Q: What surface does this antibody Fv cover on ethanolamine kinase from Haematococcus lacustris? Here are the sequences.

Target: MAEDAAVKEMGQPPGAESQDVPAVLSDAQLDKLCAEADLFALVSHTFWGIWALVQARYSPIDFDYLEYSAMRWREYHRRKPDTFTAAKQAFLPAA

Starting binder: VH: QVQLQQWGAGLLKPSETLSLTCAVYGGSISNSYLSWIRQPPGKGLEWIGEIDNSGITSYNPSLKSRVTISVDTSKNQFSLKLSSVTAADTAVYYCAREDLEKMTTGLGNWGQGTLVTVSS VL: DVVMTQSPLSLPVTPGEPASISCRSSQSVEVLGGYNYLDWYLQKPGQSPQLLIYLASRRASGVPDRFSGSGSGTDFTLKISRVEAEDVGVYYCMQNLYLPVTFGQGTKVEIK

The two are predicted to dock like this:
Amino acid sequence: MAEDAAVKEMGQPPGAESQDVPAVLSDAQLDKLCAEADLFALVSHTFWGIWALVQARYSPIDFDYLEYSAMRWREYHRRKPDTFTAAKQAFLPAA
Amino acid sequence: QVQLQQWGAGLLKPSETLSLTCAVYGGSISNSYLSWIRQPPGKGLEWIGEIDNSGITSYNPSLKSRVTISVDTSKNQFSLKLSSVTAADTAVYYCAREDLEKMTTGLGNWGQGTLVTVSS
Amino acid sequence: DVVMTQSPLSLPVTPGEPASISCRSSQSVEVLGGYNYLDWYLQKPGQSPQLLIYLASRRASGVPDRFSGSGSGTDFTLKISRVEAEDVGVYYCMQNLYLPVTFGQGTKVEIK
Repeated sequence: MAEDAAVKEMGQPPGAESQDVPAVLSDAQLDKLCAEADLFALVSHTFWGIWALVQARYSPIDFDYLEYSAMRWREYHRRKPDTFTAAKQAFLPAA
Repeated sequence: QVQLQQWGAGLLKPSETLSLTCAVYGGSISNSYLSWIRQPPGKGLEWIGEIDNSGITSYNPSLKSRVTISVDTSKNQFSLKLSSVTAADTAVYYCAREDLEKMTTGLGNWGQGTLVTVSS
Repeated sequence: DVVMTQSPLSLPVTPGEPASISCRSSQSVEVLGGYNYLDWYLQKPGQSPQLLIYLASRRASGVPDRFSGSGSGTDFTLKISRVEAEDVGVYYCMQNLYLPVTFGQGTKVEIK
């Protein structure tokens, strides 16, 4: 039973509405969100790469699914080093 | 059928910023990887960097802090800036394009080249 | 960086005879599914490079069938079945699987 107040940033602090554009995300929080989004984008390249291999086997459509798969795997390999570097910087605290 | 035409200043002094522009005719830059490659006189080809169809740039680490590649979709153009040039940056500079729509994965379209000379 | 090594660096040929150029990469450029991100380019004298072969073995549009590419993983070959005078220039292999994109040193093909 772990679902008590975990979803509640409840009782908005006084004065939160007085800001023009509240600083919901600090620069560090934004870096983490961007790093997470980039990790999901990297995973999507693997997903669509595999999906296209399946389509090359089973689809009746005259489309070069093998070439499409290869392009998604290229994106995966090209993005992986920078994506992992950004994730390490965003999520691994300096001790 | 797609043609790339490039321009920019060909003579620079050390410490200046190299600035080149490449226009794409007969096709859209929206479904393209757009690259810059250079060739020092008498030497081979060196990839400078690219900008993909989502606007994400990737640069050669050897040049990383000095390179900016940008796109102007309204003009169907993309550009290269290389700051703090030295004589080592003397080369012929090429723009090039990979067409992502046709899934031909090579650089099928190249500009005519621009010789940039850095002198004292 | 993936190092691309071409052999030979100079290749004098007699028109009508075959020519062969080797390219080796310091790591595999093959992806799942069996495609290899290895291109071949020709730079004729005074011209921009032009794409000949992509994905190791596919001819670009307008490239004569006397050009063929083969190989996989780290070892690739460009063959010209019968060299013509218009084929002179410097041939480059290129990998574009990993960043930075890297070229071989070039092979200068010339008529002897």

A: A mostly helical patch, where E67, R74, E75, R78 and R79 lie among the nonpolar A70, M71 and W73. The structures and binding effects are model predictions, and experiments might disagree. Binder residues carry HC or LC, for heavy or light chain, and unlabelled residues are the target's. Numbering is sequential along each chain.

Q: How would HC E to M at position 98, with LC Y to Q at 37, R to H at 58 and L to V at 99, change the interaction?

A: It is predicted to weaken, with no reliable pose. The mutations remove the charges pairing HC E98 with R74 and LC R58 with E67, the ring against A70 and R74, and some bulk against R78. Any of these could matter.

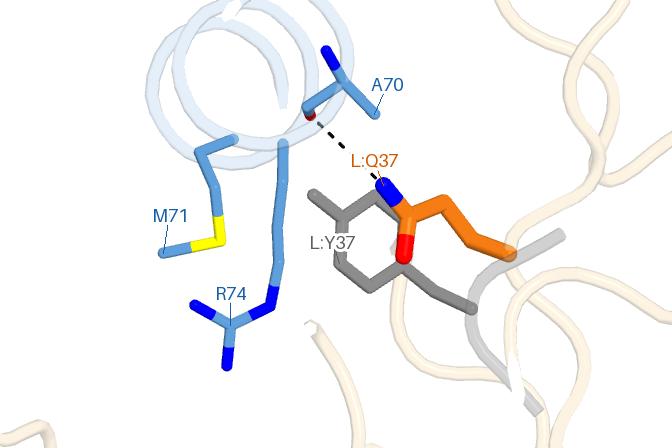
LC Y to Q at position 37 near A70, M71 and R74, with the old side chain gray, the new orange and target residues blue. Only one of the repeated predictions is pictured each time, with dashes for its possible hydrogen bonds; the text follows the consensus of the predictions, so the two can differ.

Q: Tell me plainly whether HC Y to K at position 33, with LC V to L at 101, helps or harms.

A: It helps in the prediction, and becomes the running best. In CDR-H1, a hydrogen bond to E75 becomes a salt bridge, though the lysine also nears the positive R78 and R79. LC 101 still only grazes R78. Neither mutation can take sole credit.

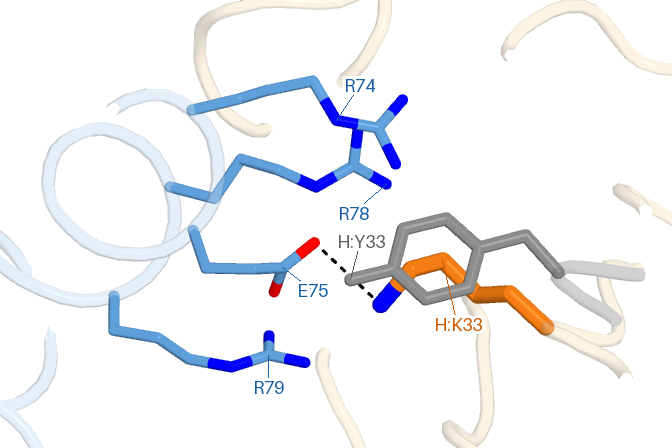
HC Y to K at position 33, with E75, R78 and R79.

Q: Is binding lost with HC E to D at position 50 and I to W at 56, plus LC L to N at 32 and L to E at 101?

A: No, predicted binding is preserved, and the running best stays. HC D50 keeps the salt bridge to R78, LC E101 adds another, and HC W56 meets D38 and R79. LC N32 gives up L53, S69 and A70, perhaps offsetting those gains.

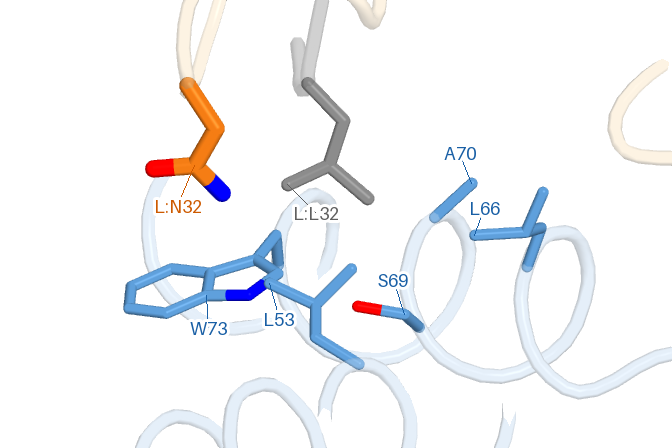
LC L to N at position 32, with L53, S69, A70 and W73.

Q: What would LC Y to N at position 37 and N to R at 96 do?

A: They would weaken modelled binding. LC N37 loses the tyrosine's hydrogen bonds to the backbone of A70 and M71. In CDR-L3, LC R96 trades side-chain hydrogen bonds to R74 and R78 for a positive charge beside R74, which plausibly repels.

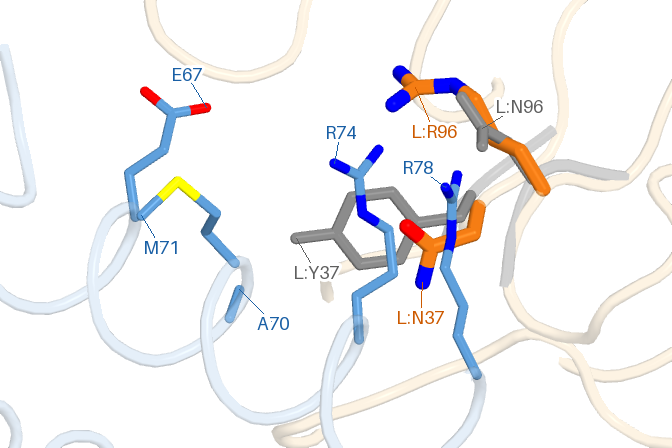
LC Y to N at position 37 and N to R at 96, with A70, M71, R74 and R78.

Q: Does it help or harm to make HC K to S at position 33, D to W at 52 and M to I at 103, plus LC Y to Q at 98?

A: It is predicted to harm. The salt bridges from HC 33 to E75 and HC 52 to R79 disappear. HC I103 keeps E67 but misses F63, Y68 and M71, and LC Q98 only brushes H77, where the tyrosine rested. The losses cannot be separated.

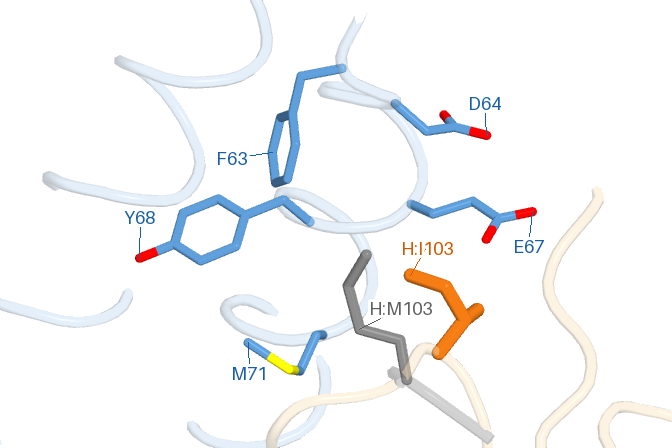
HC M to I at position 103, with F63, E67, Y68 and M71.

Q: Is binding lost with HC N to P at position 53 and M to A at 103, plus LC L to P at 32 and Y to F at 37?

A: No, predicted binding is gained, and this mutant becomes the running best. LC F37 gives up its hydrogen bonds but lies against A70, M71 and R74. HC A103 retains only E67, LC P32 only W73, and HC 53 stays out of contact. Prolines might steady the loops, but the contacts don't explain the gain.

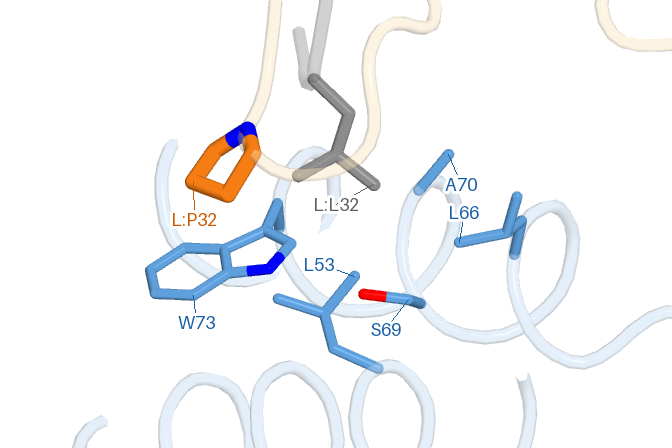
LC L to P at position 32, with L53, S69, A70 and W73.

Q: How would LC R to K at position 58 and N to W at 96 change the interaction?

A: They likely wouldn't, by the prediction. LC K58 loses the salt bridge to E67. LC W96 replaces side-chain hydrogen bonds with packing against R74, possibly compensating, and keeps the backbone bond to R78.

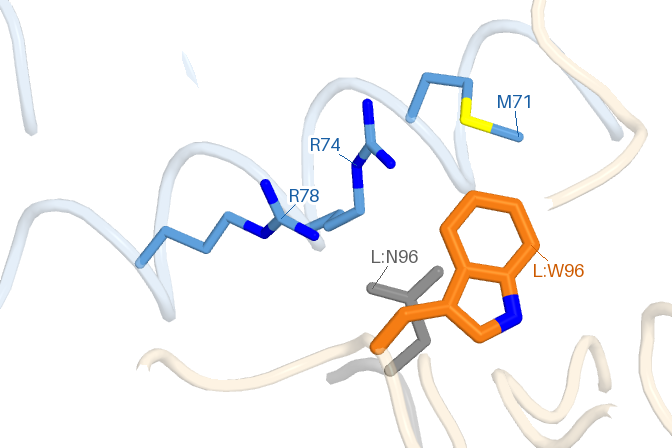
LC N to W at position 96, with R74 and R78.

Q: Plainly, do LC P to L at position 32 and N to S at 96 help or harm?

A: Neither, really, as modelled. Leucine regains L53, S69 and A70, while serine keeps only the backbone bond to R78. The effects may cancel, or both be small.

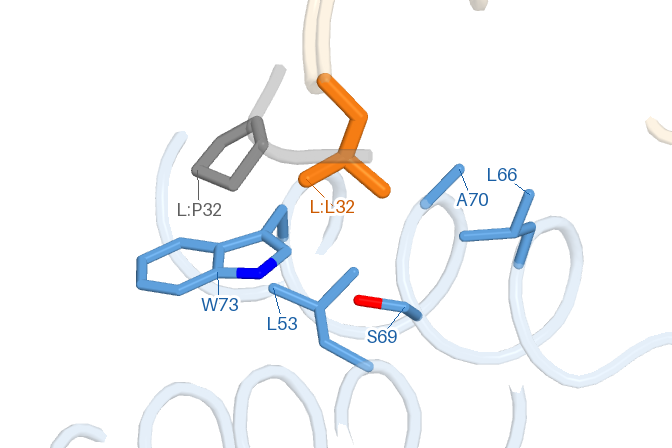
LC P to L at position 32, with L53, S69, A70 and W73.

Q: Is binding lost with LC Y to P at position 35 and F to Y at 37?

A: Yes, predicted binding declines sharply, and no dependable pose emerges. LC Y35 lies along L66, E67 and A70 in the running best, and proline might distort CDR-L1. Tyrosine at LC 37 is accommodated in the starting design, so its hydroxyl cannot simply be blamed.

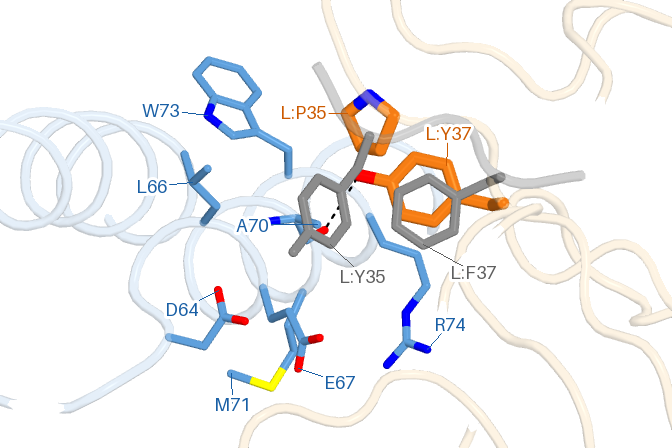
LC Y to P at position 35 and F to Y at 37, with L66, E67, A70 and R74.

Q: What would HC T to I at position 57 do, with LC Y to L at 35, L to F at 97 and L to V at 99?

A: Computed binding would hardly change. LC L35 still meets L66, E67 and A70, LC F97 meets R74 and H77, and LC V99 meets R78. HC 57 stays peripheral. These sites seem to accept different nonpolar shapes.

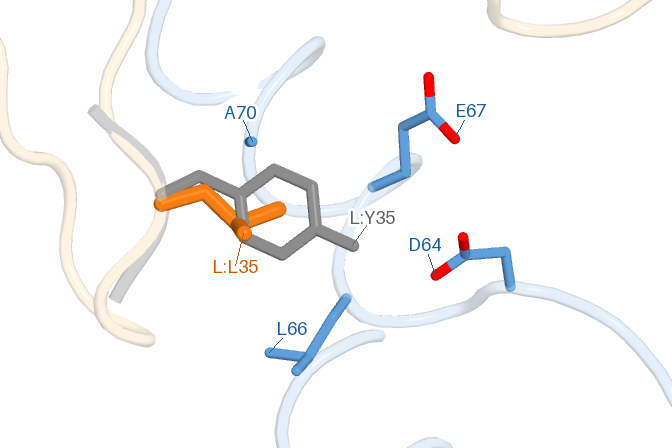
LC Y to L at position 35, with L66, E67 and A70.

Q: Does HC I to V at position 56 help or harm, alongside LC P to E at 32, F to Y at 37 and Y to W at 98?

A: It harms greatly in the prediction, leaving no trustworthy pose. The original residues contact R79, W73, the A70 region and H77, respectively. Both severe drops from this running best restore LC Y37, which may suit these altered loops poorly, but neither isolates it.

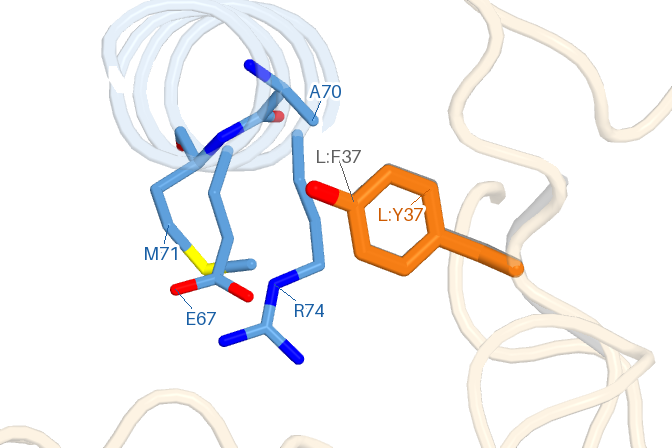
LC F to Y at position 37, laid onto the earlier design's pose, with A70, M71 and R74.

Q: Is binding lost with HC A to M at position 103 and LC Y to S at 35?

A: No, it improves in the model, giving a new running best. From CDR-H3, methionine reaches beyond E67 to F63, Y68 and M71 again, while LC S35 only skims L66 and A70. Covering that nonpolar patch is a plausible reason, though serine may contribute.

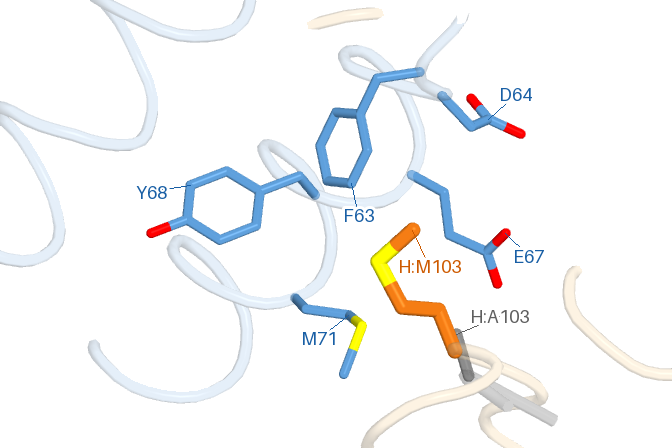
HC A to M at position 103, with F63, E67, Y68 and M71.

Q: How would HC T to I at position 104 and LC A to F at 60 change the interaction?

A: Little change is predicted. HC 104 only grazes E67 either way, and LC 60 makes no lasting contact, so the added bulk has little to meet.

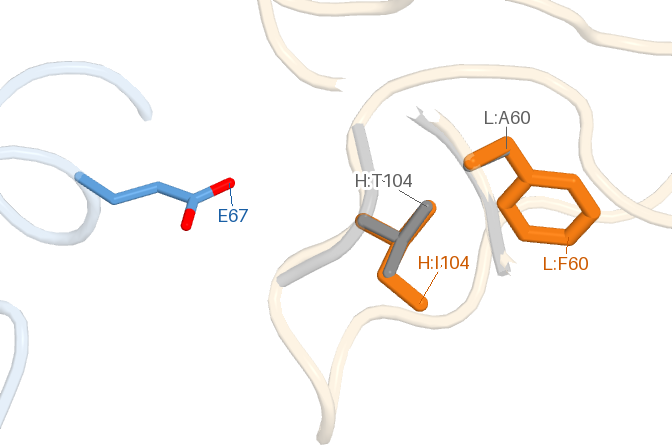
HC T to I at position 104 and LC A to F at 60, with E67.

Q: Tell me whether HC M to G at position 103 and T to L at 104, with LC P to L at 32 and S to Y at 35, help or harm.

A: They harm predicted binding. HC G103 makes a backbone hydrogen bond to E67 but abandons F63, Y68 and M71, and HC 104 remains marginal. LC L32 and LC Y35 regain contacts along the helix, apparently without making up the loss.

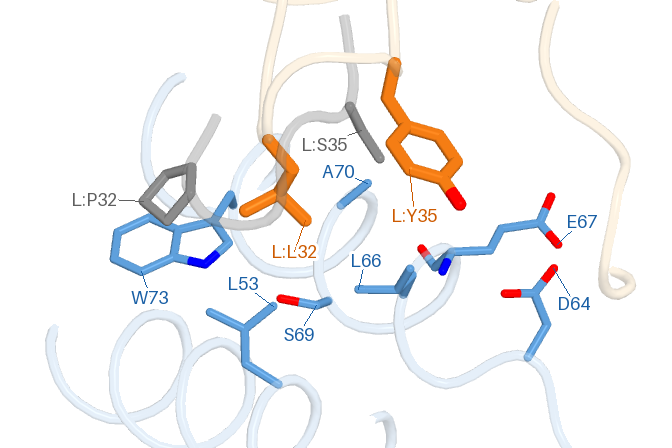
LC P to L at position 32 and S to Y at 35, with L53, L66, E67, A70 and W73.

Q: Is binding lost with HC K to Y at position 33, P to N at 53 and T to I at 104, plus LC A to F at 60?

A: No, it holds in the model. HC Y33 hydrogen-bonds to E75 and rests on R78, perhaps trading the salt bridge for less repulsion from the arginines. The other sites make little or no contact.

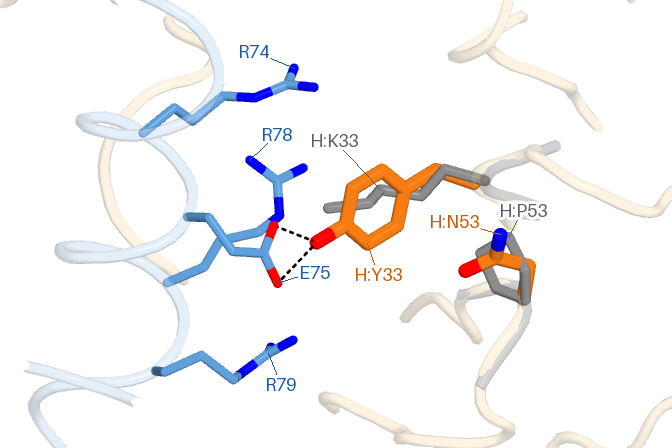
HC K to Y at position 33 and P to N at 53, with R74, E75 and R78.

Q: What would HC S to N at position 58 and LC N to Y at 96 do?

A: They would weaken predicted binding. HC N58 gains a hydrogen bond to R79, but LC Y96 loses those to R74 and R78. Tryptophan and serine at LC 96 keep the backbone bond to R78, so its loss may matter here.

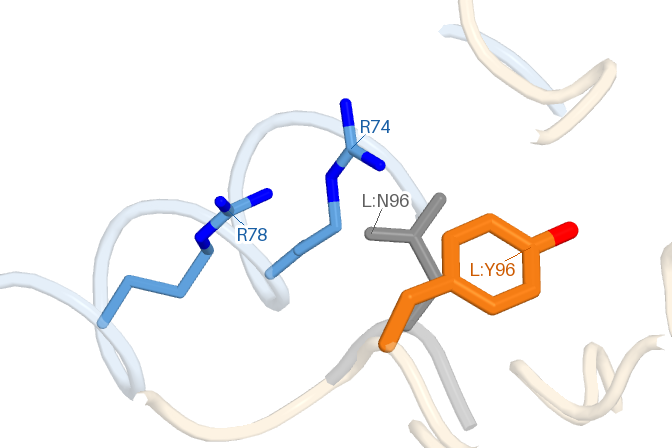
LC N to Y at position 96, with R74 and R78.

Q: Do HC G to L at position 55 and LC A to F at 60 help or harm?

A: Neither, according to the prediction. Neither site has a steady contact with the target, before or after.

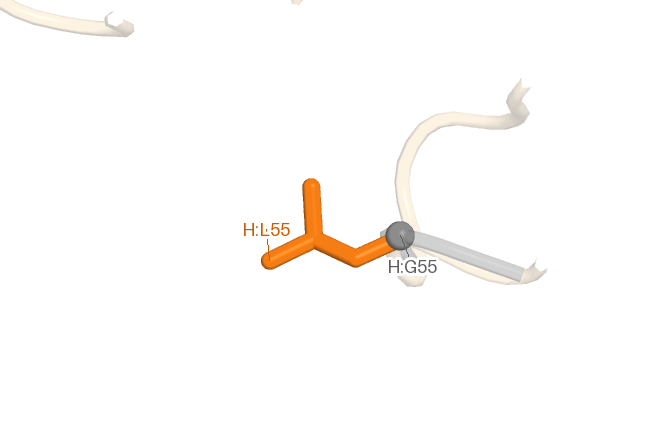
HC G to L at position 55, with no target residue close enough to draw.

Q: Is binding lost with HC K to Y at position 33 and T to H at 105?

A: No, modelled binding is preserved. HC Y33 again hydrogen-bonds to E75. HC H105 keeps threonine's contacts with M71 and R74 and adds a hydrogen bond to E67, but HC M103 loses F63 and M71, perhaps cancelling the gain.

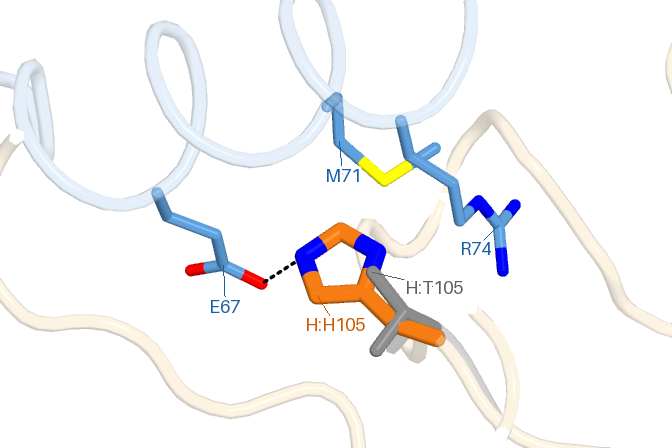
HC T to H at position 105, with E67, M71 and R74.

Q: Which design comes out best overall?

A: The mutant restoring HC M103 alongside LC S35. It also carries HC K33 and P53, and LC P32, F37 and L101. Its predicted binding is far better than the start's, with moderate confidence in the interface.

Final binder: VH: QVQLQQWGAGLLKPSETLSLTCAVYGGSISNSKLSWIRQPPGKGLEWIGEIDPSGITSYNPSLKSRVTISVDTSKNQFSLKLSSVTAADTAVYYCAREDLEKMTTGLGNWGQGTLVTVSS VL: DVVMTQSPLSLPVTPGEPASISCRSSQSVEVPGGSNFLDWYLQKPGQSPQLLIYLASRRASGVPDRFSGSGSGTDFTLKISRVEAEDVGVYYCMQNLYLPLTFGQGTKVEIK

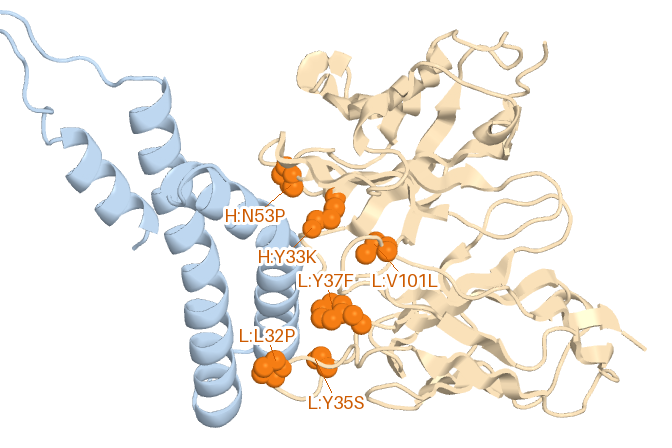
The whole final complex, with the target pale blue, the binder pale orange and side chains that differ from the start as orange spheres.

Q: What does this target want from a binder?

A: The predictions favor polar partners around a nonpolar core. Acids at HC 98 and HC 50 pair with R74 and R78, lysine or tyrosine at HC 33 meets E75, and LC R58 pairs with D64 and E67, though that arginine seems replaceable. LC 96 suits a residue that preserves its backbone bond to R78.

For packing, they favor methionine at HC 103 against F63, Y68 and M71, phenylalanine at LC 37 against A70 and R74, and nonpolar side chains at LC 31 and 32 by W73 and at LC 97 and 99 by H77 and R78.

They argue against small polar residues at LC 37 or restoring its tyrosine, proline at LC 35, arginine or tyrosine at LC 96, and glycine at HC 103, though each appears only alongside other mutations. Extra bulk at HC 55, HC 104 or LC 60 brings no predicted benefit.